Engineer: The target is the flagellar protein FliJ from Bacillota: MEAFKFSLNRVRNYKSQVLDKEKKVLGTLQRKRDEILEKVETLEKYRDDKIAELSFKQQKGATMSELLSFNYLIENARLQIQAALLELYKAEEEVEAQRQVVITVYQEKTGMDKLEEKQVEEYRLLEAKSAENEIMQVISNRMADKSRNSNSISGIA

The starting nanobody, numbered sequentially rather than by an antibody scheme, is: QVQLQESGGGLVQAGGSLRVSCAASGRLARYMPMAWFRQAPGKEREFLAAMNQGGKTNYGDSVRGRFTISRDYAKNSVDLQLDGLRPEDTAVYYCAATLSTRGLSSPSVYRYWGQGTQVTVSS

How does it sit?

Analyst: Every structure and binding effect here is computed rather than measured. The nanobody lies against a helical, glutamate-rich surface. In CDR1, R27 forms salt bridges with target E38 and E41, and R30 with target E44. Binder L28 rests on target R33, L37 and L88, while Y31 covers target L37, V40 and L85 and hydrogen-bonds to E44. In CDR3, L99 touches target Y89 and E92, R111 meets target E96, and Y112 hydrogen-bonds to target E92.

Engineer: What do S100R and Y112H in CDR3 do?

Analyst: Predicted affinity rises, and this variant becomes the best design so far. S100 has no stable contact, whereas arginine makes a salt bridge with target E93 and lies against E96. H112 gives up the hydrogen bond to target E92. The new charge pair plausibly outweighs that loss, though the two mutations arrive together.

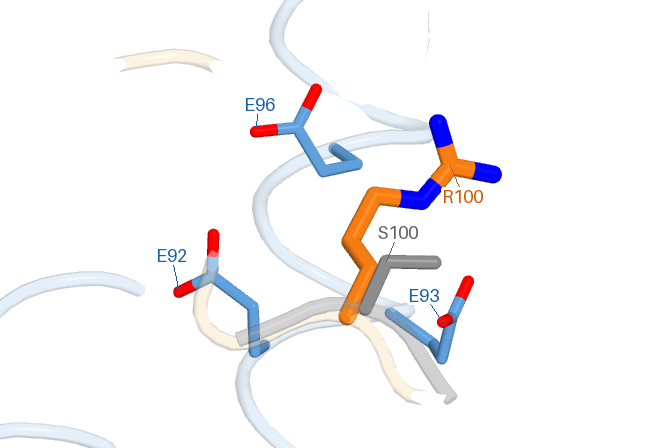
S100R beside target E92, E93 and E96, with the old side chain gray, the new one orange and target residues blue. Throughout, dashed lines are the polar contacts of just the one model drawn; some don't hold up in repeat predictions, and the text doesn't count them.

Engineer: Building on that, what about Q53E in CDR2 with L99H in CDR3?

Analyst: The predicted effect is strongly negative. Both original residues touch target Y89, and the variant has no reliable placement. Added negative charge near an acidic surface could be responsible, as could losing leucine's nonpolar packing.

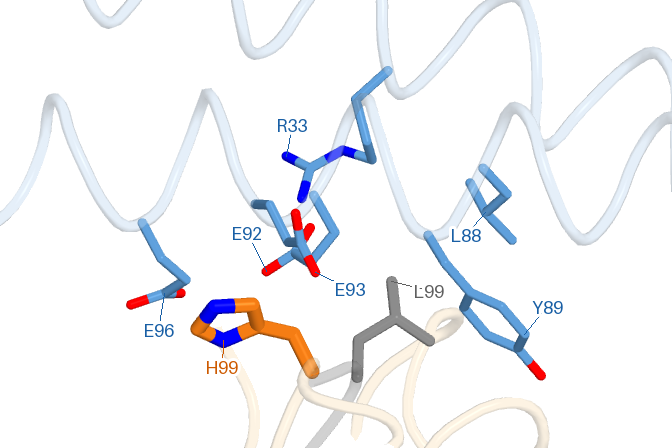
L99H with target L88, Y89 and E92.

Engineer: And Q53V alone?

Analyst: It underperforms in silico. Glutamine rests against target Y89, while the shorter valine only grazes it, suggesting a loss of useful packing.

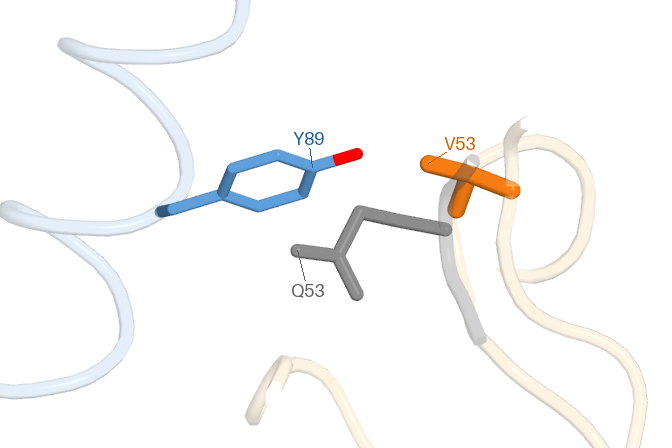
Q53V beside target Y89.

Engineer: How about L28Y and Y31S in CDR1, plus L99Y?

Analyst: Predicted affinity falls sharply, and no convincing pose emerges. Serine probably cannot replace the Y31 ring across target L37, V40 and L85, or reach E44. The new tyrosines may also fit poorly where the leucines meet target L37 and Y89.

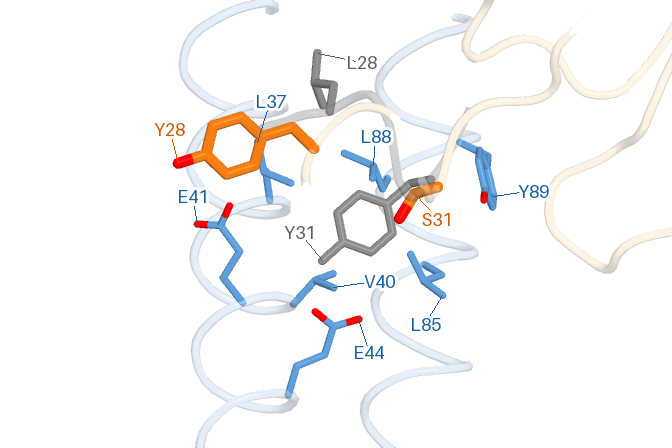
Y31S and L28Y with target L37, V40, E44 and L85.

Engineer: What if Q53R comes with the reversion R100S?

Analyst: The modelled interaction gets weaker. R53 keeps contact with target Y89 and adds a hydrogen bond to it, but S100 loses the contacts with target E93 and E96. The new bond apparently does not repay the missing salt bridge.

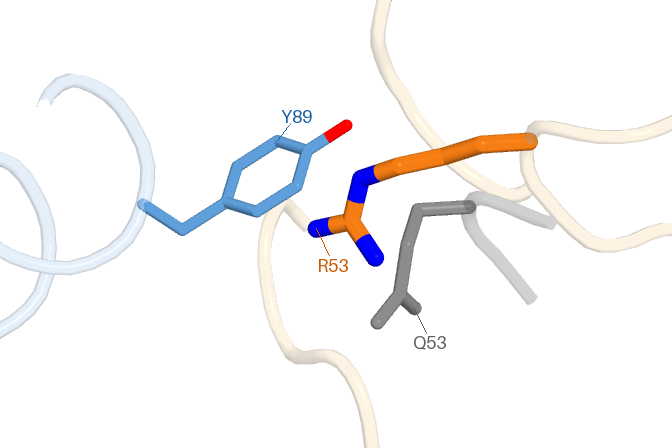
Q53R next to target Y89.

Engineer: What comes of L28M with Q53W?

Analyst: The pair is disfavored by the calculation. Methionine touches target L37 as leucine does, and tryptophan reaches target L85 as well as Y89. These contacts do not explain the decline.

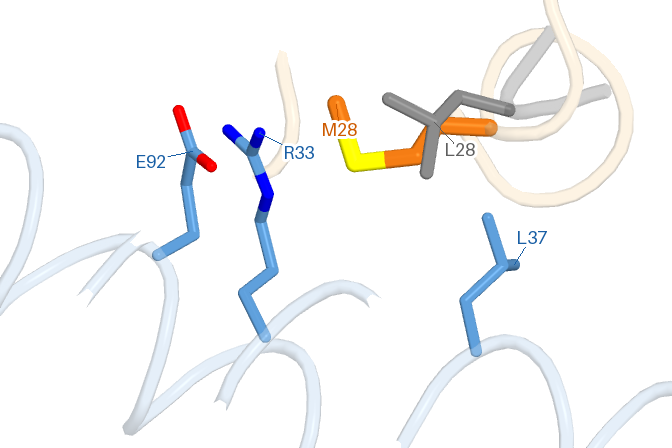
L28M with target R33, L37 and E92.

Engineer: And Q53D by itself?

Analyst: Predicted affinity falls steeply. Glutamine's contact with target Y89 gives way to a complex that cannot be placed with confidence. Repulsion from target E92 and E93, about a helical turn from Y89, is a reasonable inference and would also fit the variant containing Q53E.

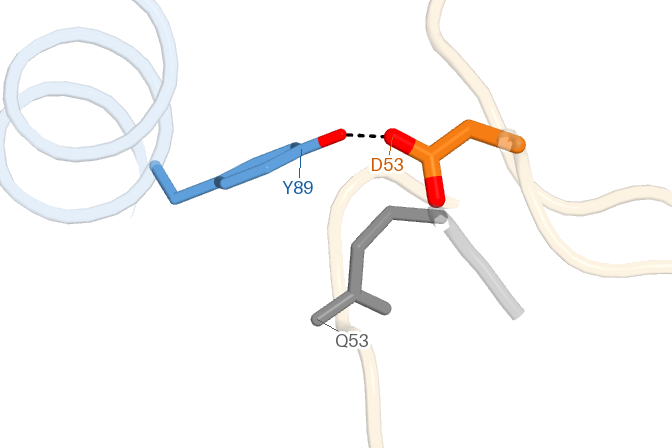
Q53D beside target Y89.

Engineer: What happens with R27T, Y31R and R111K?

Analyst: This variant underperforms in silico and adopts a different pose. T27 still touches target L37 but trades the E41 salt bridge for a hydrogen bond to E92. R31 keeps much of tyrosine's packing and pairs with target E44, yet loses L37 and the backbone hydrogen bond to Y89. In the best design so far, R111 forms a salt bridge with target E96, whereas lysine merely brushes Y89. The new contacts seem not to compensate.

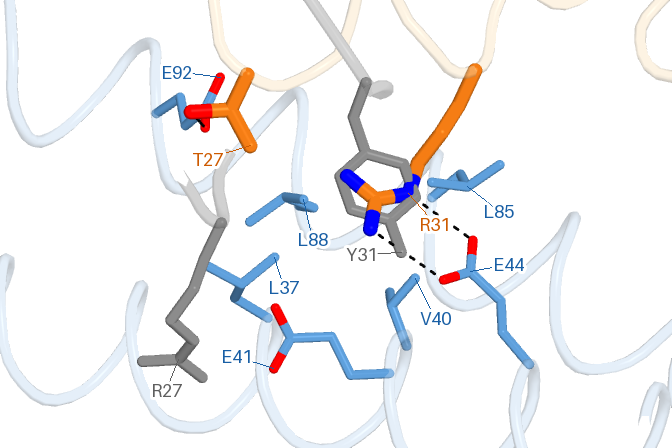
Y31R and R27T with target L37, E41, E44 and E92.

Engineer: How do R27S, R30D and R111Q fare?

Analyst: The modelled interaction gets much weaker, with no dependable pose. The three arginines pair with target E41, E44 and E96, respectively. Removing them and putting an acid near E44 probably spoils the charge match in both loops.

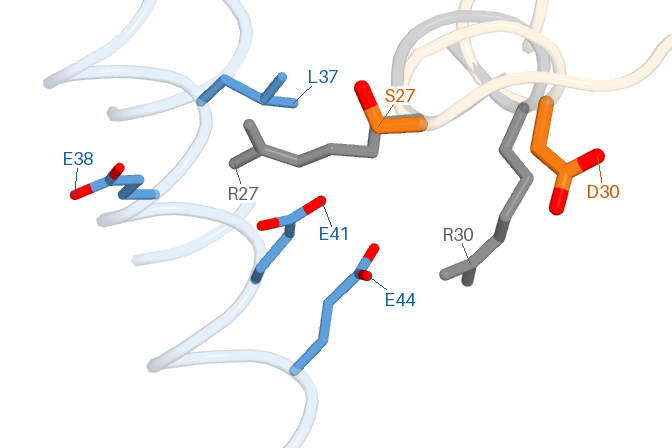
R27S and R30D with target E38, E41 and E44.

Engineer: What about L99N and R111H, both in CDR3?

Analyst: They are heavily disfavored by the calculation, which finds no trustworthy placement. Polar asparagine may not reproduce leucine's packing against target Y89 and E92. Histidine, shorter than arginine and mostly neutral, is a poorer partner for target E96. Either could matter.

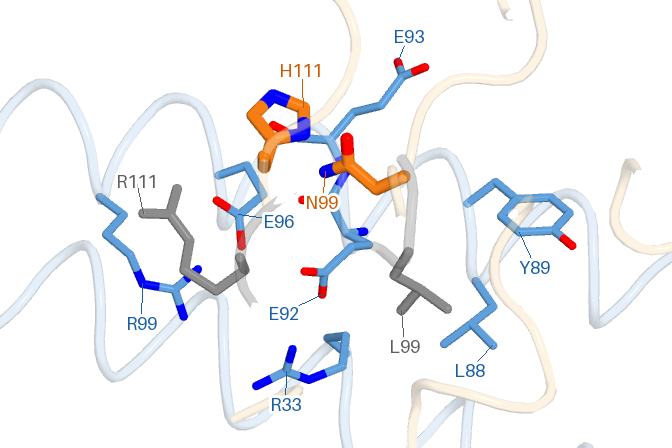
L99N and R111H with target Y89, E92, E96 and R99.

Engineer: And R27W with L99Y?

Analyst: The predicted effect is very negative, and the pose is unresolved. Tryptophan cannot keep the salt bridge to target E41, while tyrosine may crowd leucine's place against target Y89 and E92. Their shares cannot be separated.

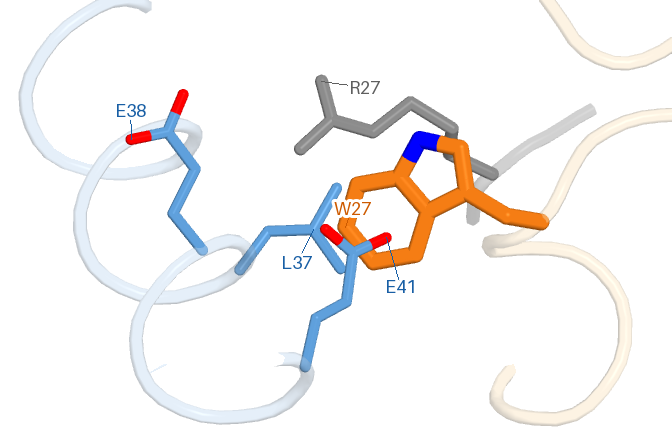
R27W near target L37, E38 and E41.

Engineer: What does R100N do alone?

Analyst: Predicted affinity falls. Asparagine touches and hydrogen-bonds to target Y89 instead of engaging E93 and E96, and binder Q53 loses its own Y89 contact. This single mutation supports the idea that a long, positive side chain suits position 100.

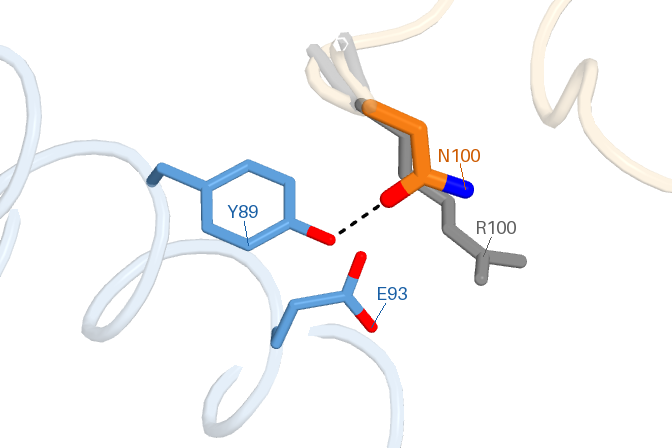
R100N with target Y89 and E93.

Engineer: How about L28W in CDR1, with Q53V and K56G in CDR2?

Analyst: This variant outperforms the best design so far in silico, so all three mutations carry forward. Leucine at this stage touches only target L37, while tryptophan spreads across R33, D34, L37 and L88. V53 rests on target Y89, position 56 has no stable contact before or after, and binder L99 gains target R33. The broad indole ring is a plausible cause, especially as Q53V alone is disfavored, but no variant isolates it.

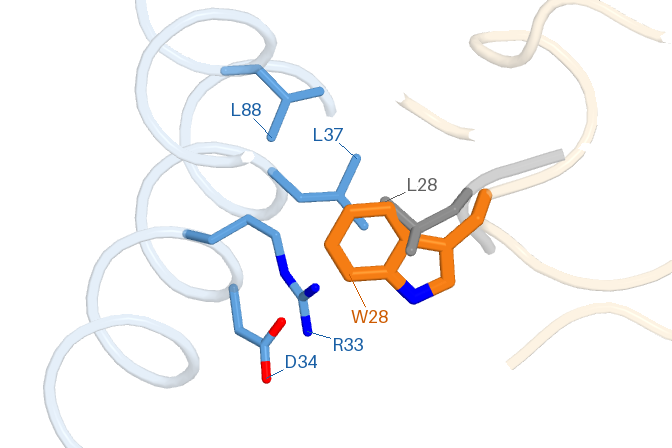
L28W with target R33, D34, L37 and L88.

Engineer: From there, what does Y31K do?

Analyst: The modelled interaction gets far weaker, leaving no credible pose. Lysine could in principle pair with target E44, but it lacks the ring that covers L37, V40 and L85. Positive charge apparently cannot substitute for tyrosine's shape and hydrogen bonding here.

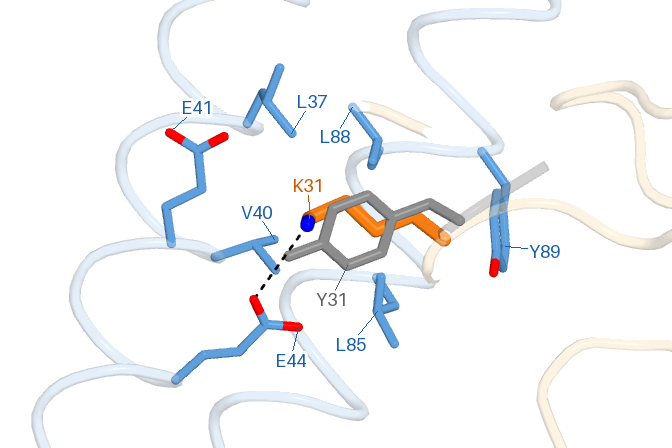
Y31K with target L37, V40, E44 and L85.

Engineer: What about R27L, R100Q and R111I?

Analyst: The variant underperforms badly in silico and cannot be positioned reliably. These neutral replacements cannot form the salt bridges to target E41, E93 and E96, which again suggests that the arginines matter collectively.

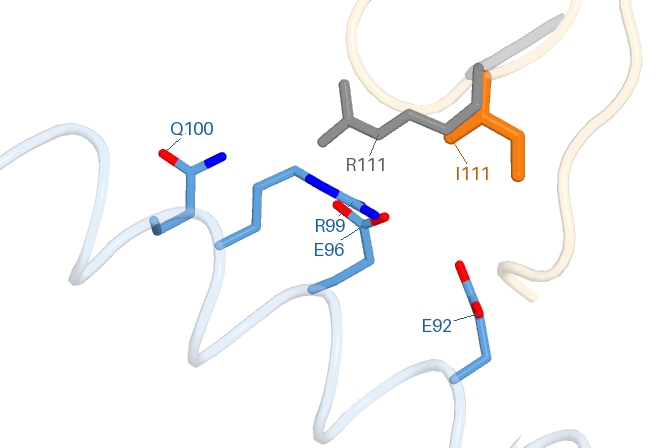
R111I near target E92, E96, R99 and Q100.

Engineer: And P33S in CDR1?

Analyst: The predicted effect is positive, and serine joins the best design so far. Neither proline nor serine contacts the target consistently, and binder L99 loses its packing against target R33, L88 and Y89, so the contacts do not explain the gain. Releasing proline's backbone constraint might let the loop settle differently, but that is conjecture.

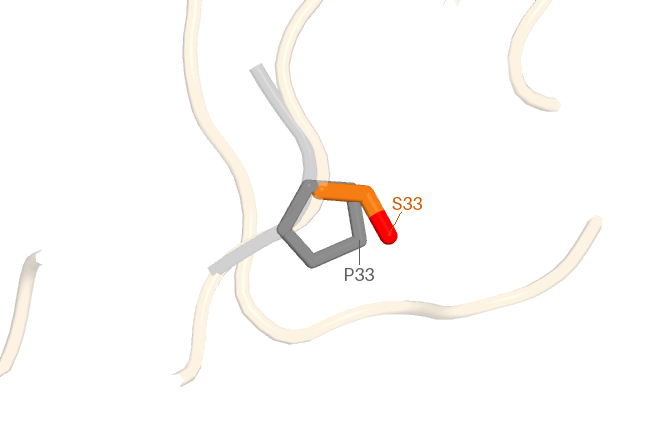
P33S in the binder, with no target residue close enough to be drawn.

Engineer: What follows from R27I, V53K and T101S?

Analyst: Predicted affinity falls a long way, and no clear pose remains. Isoleucine cannot form the salt bridge to target E41, and the other mutations alter two side chains that rest on target Y89, V53 in CDR2 and T101 in CDR3. Any of the three could contribute.

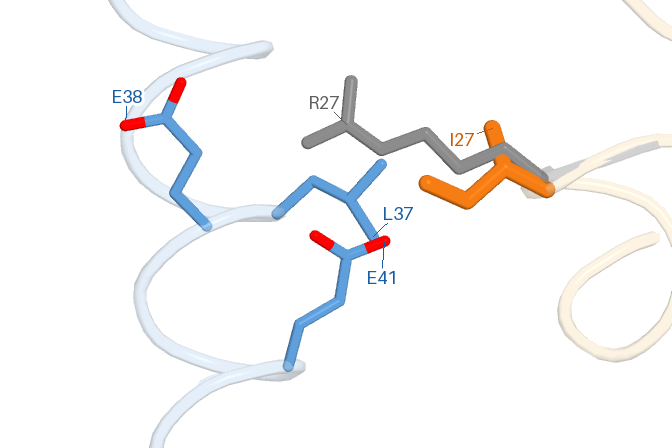
R27I near target L37, E38 and E41.

Engineer: Which design is best overall?

Analyst: The one carrying L28W, P33S, Q53V, K56G, S100R and Y112H. It far outperforms the start in silico, with moderate confidence in its predicted interface: QVQLQESGGGLVQAGGSLRVSCAASGRWARYMSMAWFRQAPGKEREFLAAMNVGGGTNYGDSVRGRFTISRDYAKNSVDLQLDGLRPEDTAVYYCAATLRTRGLSSPSVYRHWGQGTQVTVSS

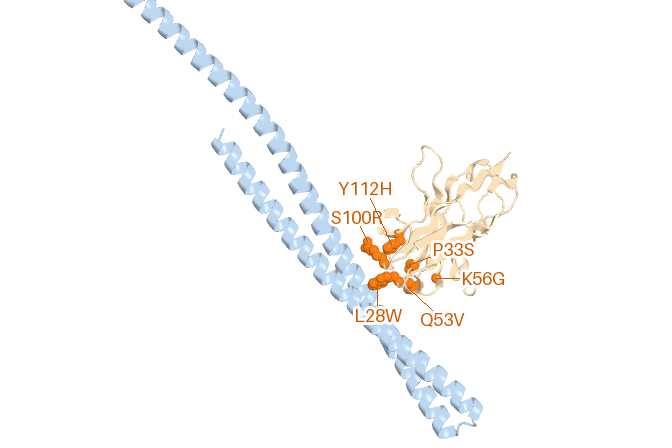
The whole final complex, with the target pale blue, the binder pale orange and the side chains that differ from the start as orange spheres.

Engineer: So what does this target want from a binder?

Analyst: The predictions favor long, positive side chains facing its glutamates: binder R27 to target E41, R30 to E44, R100 to E93 and R111 to E96. Only R100 is supported by a single mutation.

They also favor aromatic packing from CDR1, with Y31 over target L37, V40 and L85 and, less certainly, W28 across target R33, D34 and L37. Uncharged V53 and T101 sit against target Y89, and L99 against target E92. Binder position 33 does better with serine than proline, despite making no stable contact.

The calculations argue against an acid at binder position 53, removing the interface arginines, or exchanging Y31 for a small or charged residue. Replacing L99 also looks risky, though it changes only alongside other positions.